The target is a class I adenylate-forming enzyme family protein from Bacillaceae, possibly a single domain of it: MDRKKDMINRGGEKVYSVEVENVIYTHPKVLEVAVVGIPDEIFGEMVKAFIVTKENIVLEKDEIIEFTSKQLASYKVPKEIEFVSELPRNPGGKALKNRLKNA

The starting antibody Fv, with heavy (H:) and light (L:) chains each numbered sequentially: VH: QVQLQQSGTELVMPGASVKMSCKASGYTFTKYLMHWVKQRPGQGLEWIGSIYPKDGGTSHNEKFKGKATLTVDESSSTAYMQLSSLTSEDSAVYFCSRSLGYYGAFDYWGQGTSVTVSS VL: DIVLTQSPAILSVSPGERVSFSCRASQNIFLSLHWYQQRTNESPRLIIKYALQLVSGIPSRFSGSGSGTDFTLSINSVESEDIADYYCQQSLDSPFTFGGGTKLELK

Predicted structure:
Amino acid sequence: MDRKKDMINRGGEKVYSVEVENVIYTHPKVLEVAVVGIPDEIFGEMVKAFIVTKENIVLEKDEIIEFTSKQLASYKVPKEIEFVSELPRNPGGKALKNRLKNA
Amino acid sequence: QVQLQQSGTELVMPGASVKMSCKASGYTFTKYLMHWVKQRPGQGLEWIGSIYPKDGGTSHNEKFKGKATLTVDESSSTAYMQLSSLTSEDSAVYFCSRSLGYYGAFDYWGQGTSVTVSS
Amino acid sequence: DIVLTQSPAILSVSPGERVSFSCRASQNIFLSLHWYQQRTNESPRLIIKYALQLVSGIPSRFSGSGSGTDFTLSINSVESEDIADYYCQQSLDSPFTFGGGTKLELK
Repeated sequence: MDRKKDMINRGGEKVYSVEVENVIYTHPKVLEVAVVGIPDEIFGEMVKAFIVTKENIVLEKDEIIEFTSKQLASYKVPKEIEFVSELPRNPGGKALKNRLKNA
Repeated sequence: QVQLQQSGTELVMPGASVKMSCKASGYTFTKYLMHWVKQRPGQGLEWIGSIYPKDGGTSHNEKFKGKATLTVDESSSTAYMQLSSLTSEDSAVYFCSRSLGYYGAFDYWGQGTSVTVSS
Repeated sequence: DIVLTQSPAILSVSPGERVSFSCRASQNIFLSLHWYQQRTNESPRLIIKYALQLVSGIPSRFSGSGSGTDFTLSINSVESEDIADYYCQQSLDSPFTFGGGTKLELK
């Protein structure tokens, strides 16, 4: 499966979810991340990140927004961030992004 | 302490099968994928496949489909790899390693199981 | 398959010198690149994940840089315990692949 096909179309701007995920993975407080497109009335889709933090660590949404804005073009920075205790997975351990969109 | 303890050295005849084990401790076995990696002398590292212990789902490098069979036993926190129809090309050290998520880095490794396929 | 090309095959340096290891990917893999150290007769050990992040417990003399197709592992002052083979590995797409390795030797 080619991960480059996991793309968010934000108003004609292509956002590869793996690019955003990789940047967030380099944050020292992040354990796991999944990035999805969510519906947006103006742009069609917007970027949303689901983040699992390392144990006993406080991480605020603004910290991730600031971190990603230093490394990514503005349209790739997550508009929404949700902290979760775990990511849902399919058989074989890949994150179930469709389940995350509906949670 | 996360530990992956692998079974001992195997000396086997061509055409036989071998089943090796990787016993996990120090973490929740069903939360992490288990990967298997082959290392032949002078040839570096080659990913064989992975298994997700929570549901038994597997993924294989196409090169190893039909060669390697991956299973788990949740009650003993042990992953297994069986290699079938052994040839001299299968002589190598085989490592187990874990990751958080299918695309994660391999953060802990077993000590390796040496397999020698002889005449 | 994504090919990772490591260069050089062998690095020979004196203790205390800075050394750099190169890994080049056959296509853009973003930051989906990890580095492993393997000492003689040992299993690999993860040292850098996602190209840039030093793993907890790994000495601060190790660092990673690069993105896309060109990646570098650096040791800013080599110590005798750093004698090992070093491998890069991509986790962007299956099959996951490793570079051919670079052997670090001390003079």

None of these binders was made or assayed, and all structures and effects on binding are predictions.

Round 1 tests L:Tyr50→His in CDR-L2, which is predicted to weaken binding. Both rings pack against Tyr25 on a target helix, but the variant loses a hydrogen bond elsewhere, between the L:Leu92 backbone and target Arg3. The smaller, more polar histidine may be a poorer partner for the target's aromatic ring. The starting design remains the running best.

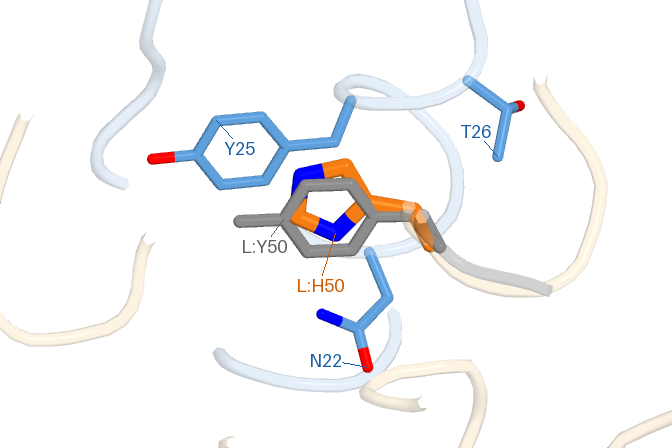
L:Tyr50→His beside target Asn22, Tyr25 and Thr26, with the old side chain in gray, the new one in orange and target residues in blue. Dashes in these pictures mark polar contacts in a single prediction; the text goes by what most predictions agree on, which may be fewer bonds.

In round 2, L:Leu31→Tyr in CDR-L1 is strongly disfavored by the calculation. Tyrosine retains the backbone hydrogen bond to target Asn22 and the packing on target Asn22 and Val23, while L:Leu92 gains contact with target Lys4. These contacts do not explain the penalty, although a bulky ring may fit less well than leucine against the helix. The edit is dropped.

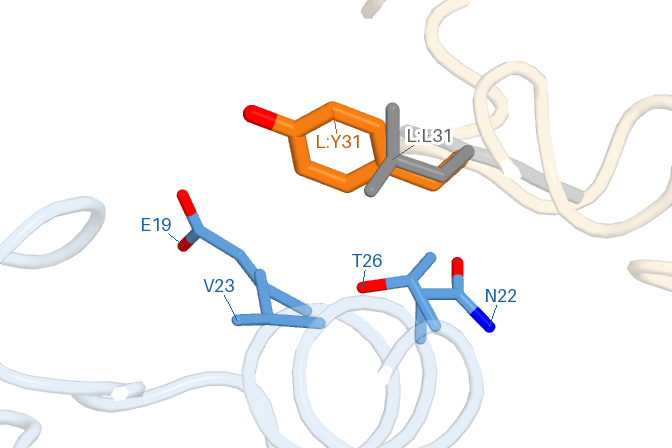
L:Leu31→Tyr with target Glu19, Asn22, Val23 and Thr26.

Round 3 combines H:Tyr103→Asp/L:Tyr50→Leu, and the pair is predicted to be highly damaging. In the running best, H:Tyr103 of CDR-H3 lies against target Arg3 and Lys94, and L:Tyr50 against target Tyr25. The variant cannot be placed reliably on the target. Aspartate might seem suited to two basic neighbors, but it lacks the broad ring that can support their long side chains. Either edit could be responsible, and neither is kept.

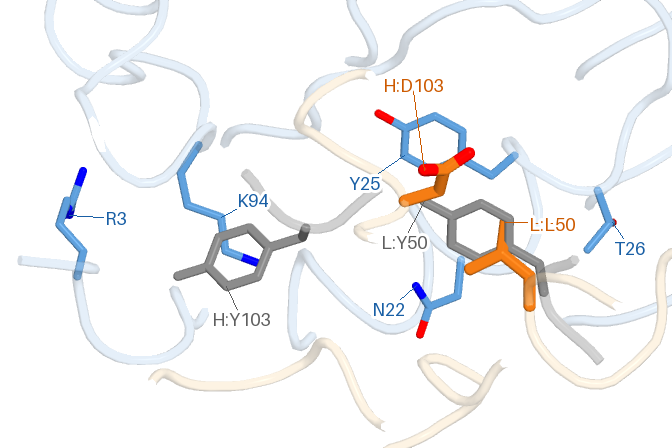
H:Tyr103→Asp/L:Tyr50→Leu with target Arg3, Asn22, Tyr25, Thr26 and Lys94.

H:Tyr102→Asn/L:Phe30→Val, in round 4, is predicted to weaken binding greatly. H:Tyr102 of CDR-H3 normally packs on target Lys94, while L:Phe30 of CDR-L1 sits among target Lys4, Tyr16, Val18 and Glu19. With both rings replaced by small side chains, no dependable binding arrangement emerges. Lost packing surface is a likely cause, though the round does not separate the two sites. The running best is unchanged.

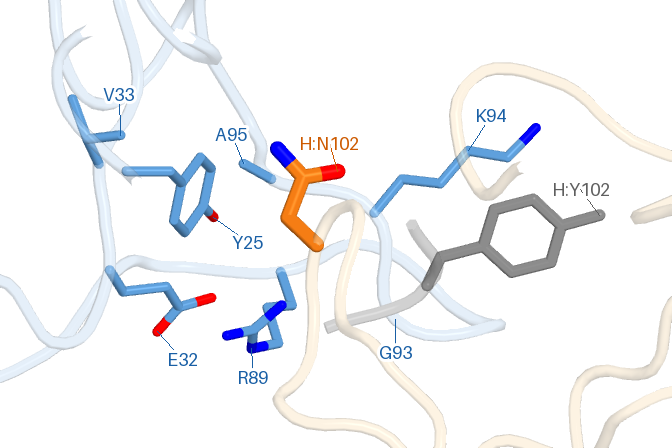
H:Tyr102→Asn, laid onto the earlier design's pose, with target residues including Glu32, Arg89, Gly93 and Lys94.

Round 5 makes two CDR-L1 edits, L:Asn28→Glu/L:Leu31→Ala, which together are predicted to be severely deleterious. L:Glu28 only grazes target Lys4, where asparagine made a backbone hydrogen bond, and L:Ala31 gives up leucine's hold on target Asn22 and Val23 for a marginal contact with the former. L:Ser32 also loses its backbone bond to target Asn22, and L:Phe30 and H:Tyr103 lose some packing. Gains elsewhere, including salt bridges from H:Lys31 to target Glu55 and H:Lys54 to target Glu86, apparently do not compensate. Both edits are discarded.

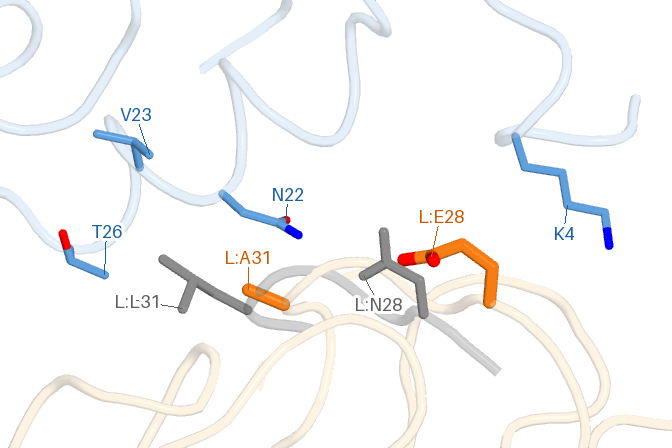
L:Asn28→Glu/L:Leu31→Ala with target Lys4, Asn22, Val23 and Thr26.

Round 6 tests L:Leu31→Ala alone, and it is disfavored by the calculation, though less heavily than the preceding pair. Alanine still packs on target Asn22 but loses the backbone hydrogen bond and the contact with target Val23. The bond from L:Asn28 to target Lys4 also disappears, as does packing by L:Leu52 and H:Tyr103. With both alanine and tyrosine faring worse, a medium-sized aliphatic side chain appears to suit this position, and leucine stays.

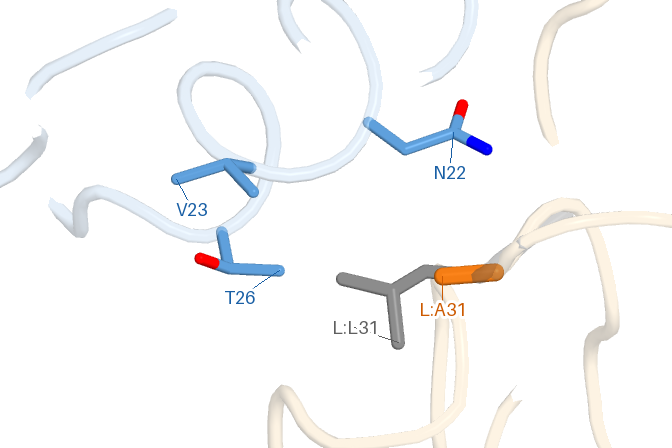
L:Leu31→Ala with target Asn22, Val23 and Thr26.

In round 7, H:Gly57→Ala/L:Tyr50→Arg is predicted to be very damaging. H:Gly57 of CDR-H2 originally brushes target Pro91 and Gly92, and the variant's position on the target is uncertain. An added methyl group could crowd that loop, or flexible, charged arginine could be a poor substitute for the ring against target Tyr25. Neither edit is retained. All three replacements of L:Tyr50 occur in disfavored designs, but only histidine is tested alone.

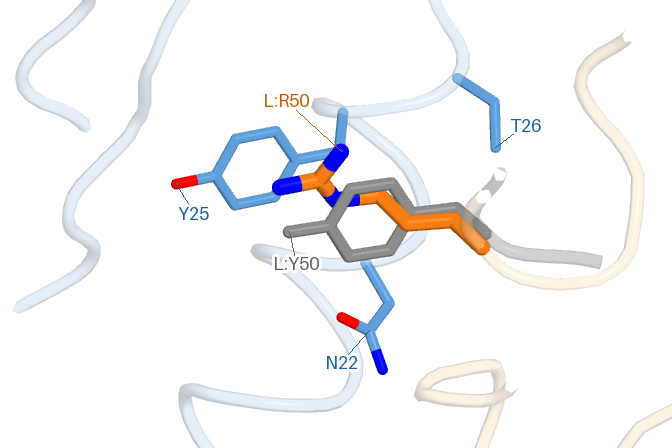
L:Tyr50→Arg with target Asn22, Tyr25 and Thr26.

Round 8 introduces L:Phe30→Leu, which is predicted to weaken binding sharply. The packing of phenylalanine on target Lys4, Tyr16, Val18 and Glu19 gives way to a complex with no well-defined orientation. Because leucine is also nonpolar, hydrophobicity alone seems insufficient, and the site probably needs the reach and flat face of a ring. The edit is not adopted.

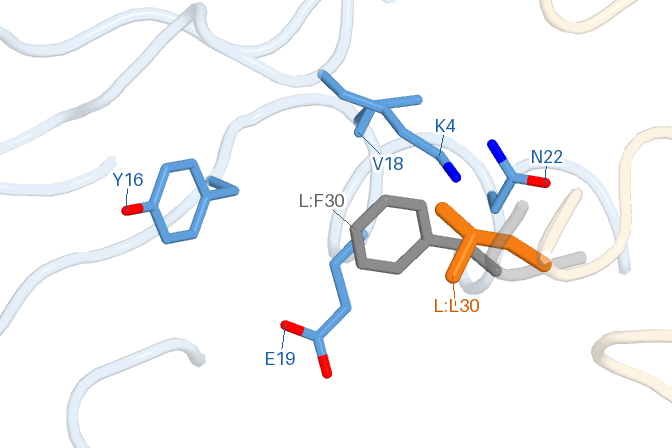
L:Phe30→Leu with target Lys4, Tyr16, Val18, Glu19 and Asn22.

The calculation also strongly disfavors round 9, L:Phe30→Asn, and again yields no trustworthy pose. An amide could in principle hydrogen-bond with target Lys4 or Glu19, but it offers little surface to target Tyr16 and Val18. Together with the leucine and valine variants, this suggests that L:Phe30 is an anchor of the interface. Phenylalanine is retained.

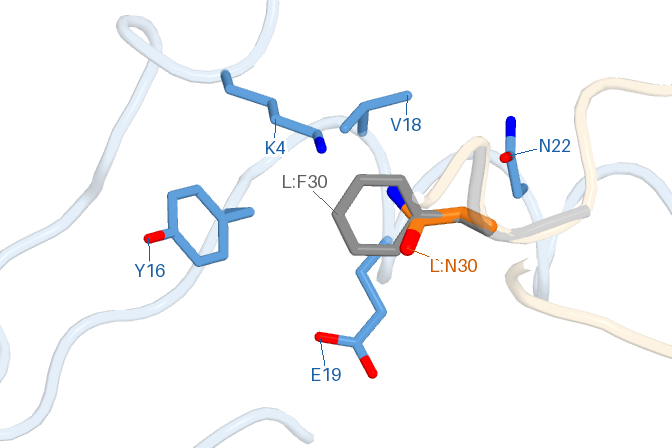
L:Phe30→Asn, laid onto the earlier design's pose, with target Lys4, Tyr16, Val18, Glu19 and Asn22.

Round 10 tests H:Leu33→Gly in CDR-H1, which is predicted to be roughly neutral. Leucine packs on target Gly93, whereas glycine makes no lasting contact. Other contacts are exchanged: H:Thr28, H:Tyr32 and H:Lys54 engage target Glu55, Leu31 and Glu86, respectively, while H:Asp55, H:Leu100 and L:Phe30 lose some packing. The leucine may contribute little, or these changes may offset its removal. The starting design remains the running best.

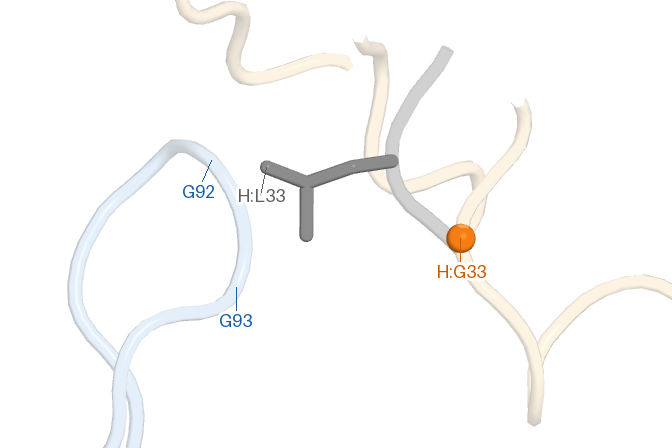
H:Leu33→Gly with target Gly92 and Gly93.

In round 11, L:Gln53→Asn in CDR-L2 is predicted to be deleterious. The shorter amide keeps the packing on target Thr26 and adds a hydrogen bond to it, and the salt bridge from H:Lys54 to target Glu86 reappears. However, L:Leu52 no longer packs on target Thr26. That nonpolar contact may be worth more than a hydrogen bond that must compete with water. The edit is set aside.

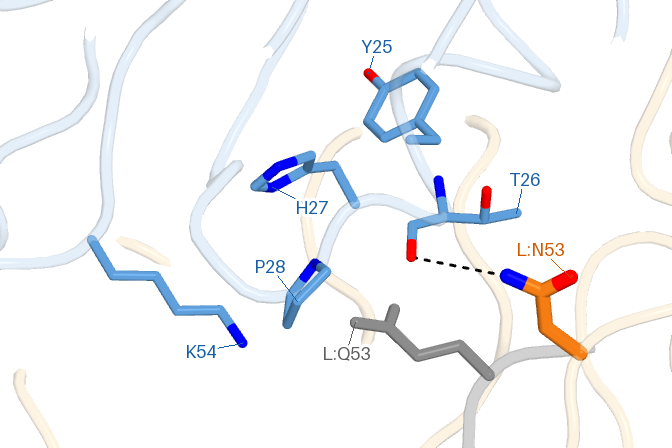
L:Gln53→Asn with target Tyr25, Thr26, His27, Pro28 and Lys54.

Round 12 pairs L:Asn28→Tyr/L:Leu52→Tyr, a combination predicted to weaken binding. L:Tyr28 preserves the backbone hydrogen bond to target Lys4. L:Tyr52, in CDR-L2, packs on target Thr26 as leucine does and adds hydrogen bonds to target Thr26 and Gln71. The richer contacts do not account for the decline, which cannot be assigned to either tyrosine. Neither is carried forward.

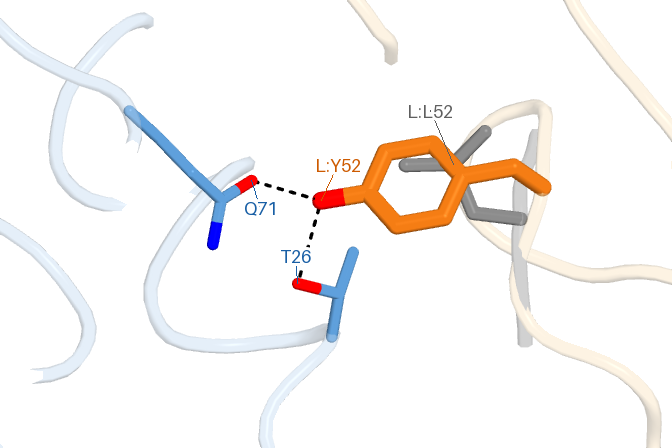
L:Leu52→Tyr with target Thr26 and Gln71.

Round 13 tests L:Leu52→Ile, which is predicted to be beneficial. Both isomers pack on target Thr26, so the contacts give no direct explanation. Isoleucine branches closer to the backbone and may present a better-fitting nonpolar surface to the threonine. This variant becomes the running best.

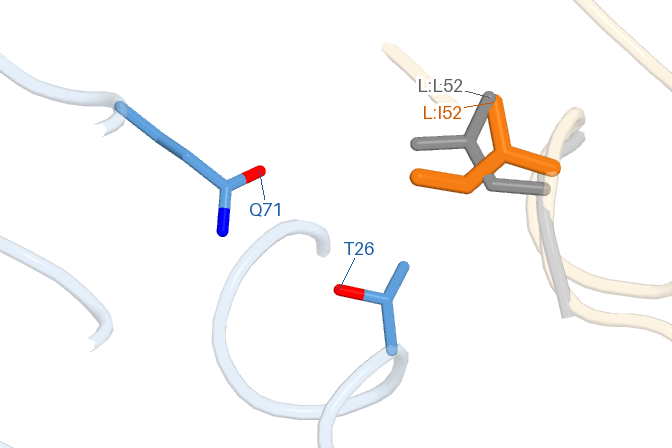
L:Leu52→Ile with target Thr26 and Gln71.

In round 14, H:Gly104→Asn/L:Gln53→Leu is favored by the calculation over the L:Ile52 design. H:Asn104 of CDR-H3 lightly touches target Tyr25 and Leu31, where glycine had no persistent contact. L:Leu53 packs on target Thr26 as glutamine did, but with a wholly nonpolar side chain. A preference for nonpolar packing here would agree with round 11, although the two contributions are not separated. Both edits join the running best.

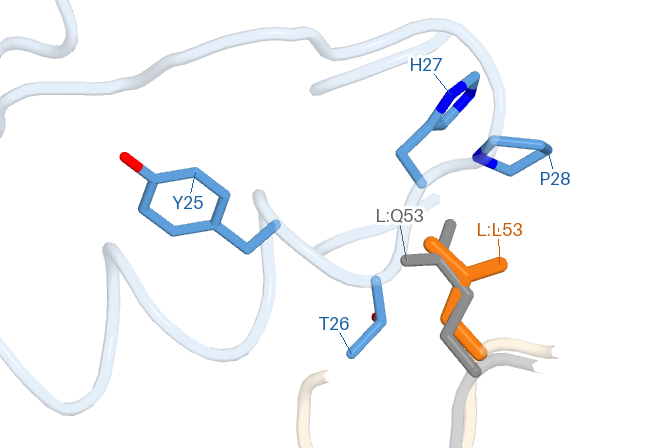
L:Gln53→Leu with target Tyr25, Thr26, His27 and Pro28.

Round 15, H:Tyr102→Ser/L:Leu53→Gln, is predicted to be markedly deleterious. Serine only skims target Gly92, Gly93 and Lys94, in place of tyrosine's packing on the lysine, while the restored glutamine still packs on target Thr26. Loss of the ring is a plausible cause, but the reversion may also undo part of the preceding gain. The running best keeps H:Tyr102 and L:Leu53.

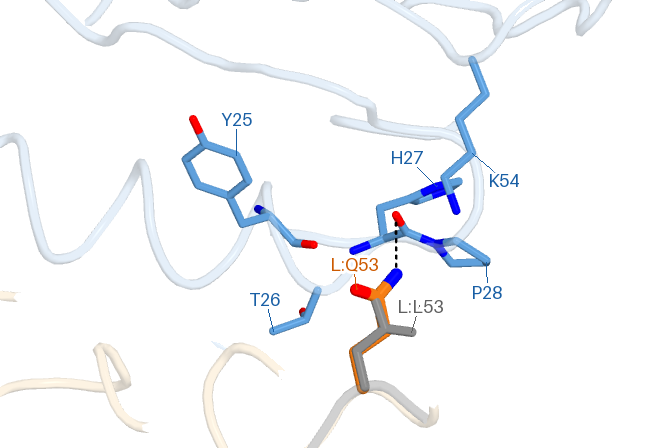
L:Leu53→Gln with target Tyr25, Thr26, His27, Pro28 and Lys54.

H:Lys54→Pro, the CDR-H2 edit of round 16, is predicted to be tolerated, with essentially no change. Neither the lysine in the running best nor the proline holds a steady contact with the target. The salt bridge that this lysine forms in some earlier variants thus appears dispensable. With no advantage, the edit is not kept.

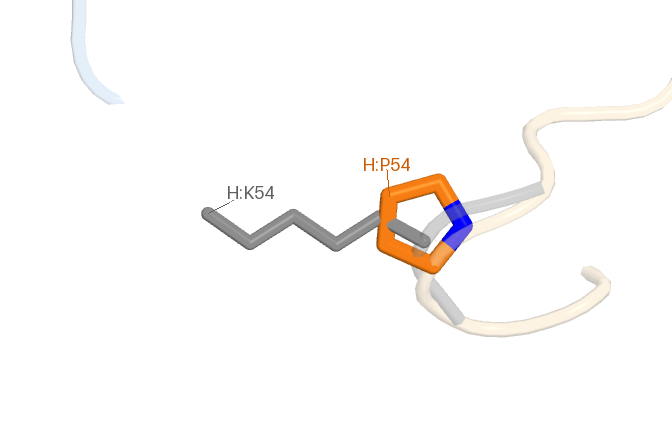
H:Lys54→Pro, with no target residue close enough to be drawn.

Round 17 introduces H:Leu33→Asn, which is predicted to strengthen binding. Leucine's packing on target Gly93 is replaced by a hydrogen bond to the backbone of target Gly92, and H:Tyr102 gains a backbone-to-backbone bond with target Gly93. Glycines leave their main chain accessible, so a short amide plausibly suits this loop better than a hydrocarbon. That reading also fits round 10, where simply removing the leucine makes little difference. The edit enters the running best.

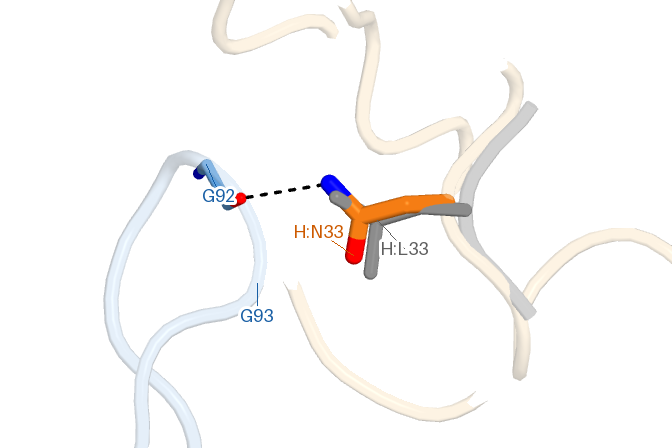
H:Leu33→Asn with target Gly92 and Gly93.

The best design overall carries H:Leu33→Asn/H:Gly104→Asn/L:Leu52→Ile/L:Gln53→Leu. It is predicted to bind much better than the starting design, with a confidently modelled interface.

Its sequence is: VH: QVQLQQSGTELVMPGASVKMSCKASGYTFTKYNMHWVKQRPGQGLEWIGSIYPKDGGTSHNEKFKGKATLTVDESSSTAYMQLSSLTSEDSAVYFCSRSLGYYNAFDYWGQGTSVTVSS VL: DIVLTQSPAILSVSPGERVSFSCRASQNIFLSLHWYQQRTNESPRLIIKYAILLVSGIPSRFSGSGSGTDFTLSINSVESEDIADYYCQQSLDSPFTFGGGTKLELK

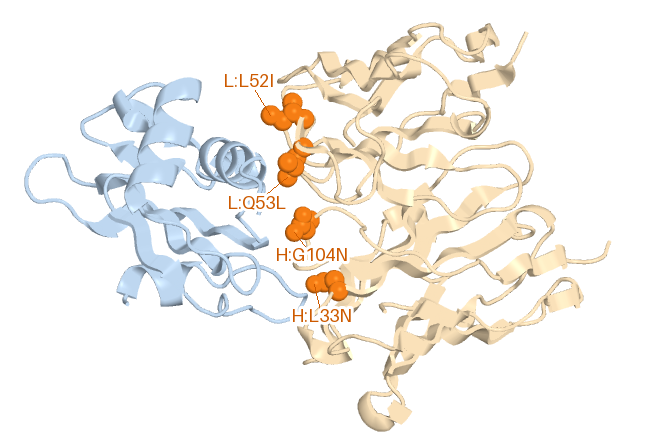
The whole final complex, with the target in pale blue, the binder in pale orange and side chains that differ from the start as orange spheres.

For this target, the predictions favor an aromatic anchor at L:Phe30, set among target Lys4, Tyr16, Val18 and Glu19. Along the target helix, they favor L:Leu31 against Asn22 and Val23, L:Tyr50 against Asn22 and Tyr25, and branched nonpolar side chains against Thr26. Of the last, L:Ile52 is supported on its own, and L:Leu53 only together with H:Asn104. At the target's Gly92–Gly93 loop, they favor a short polar side chain, H:Asn33, that can bond to the backbone. H:Tyr102 and H:Tyr103 against target Lys94 also appear worth keeping, although their replacements are tested only in pairs.

The modelled interface further includes hydrogen bonds from L:Asn28 to target Lys4, L:Ser32 to target Asn22, and L:Ser91, L:Leu92 and L:Asp93 to target Arg3. H:Tyr52 and H:Asp55 pack on the target's Arg89–Gly93 loop, and H:Leu100 on target Leu31 and Glu32. L:Asp93 lies near the like-charged target Asp2, a possible liability that remains untested.

The predictions disfavor replacing the interface rings with smaller or more polar side chains, and either shrinking L:Leu31 or making it aromatic. They also argue against relying on extra polar contacts, since the variants that add hydrogen bonds to target Thr26 or peripheral salt bridges show no predicted gain.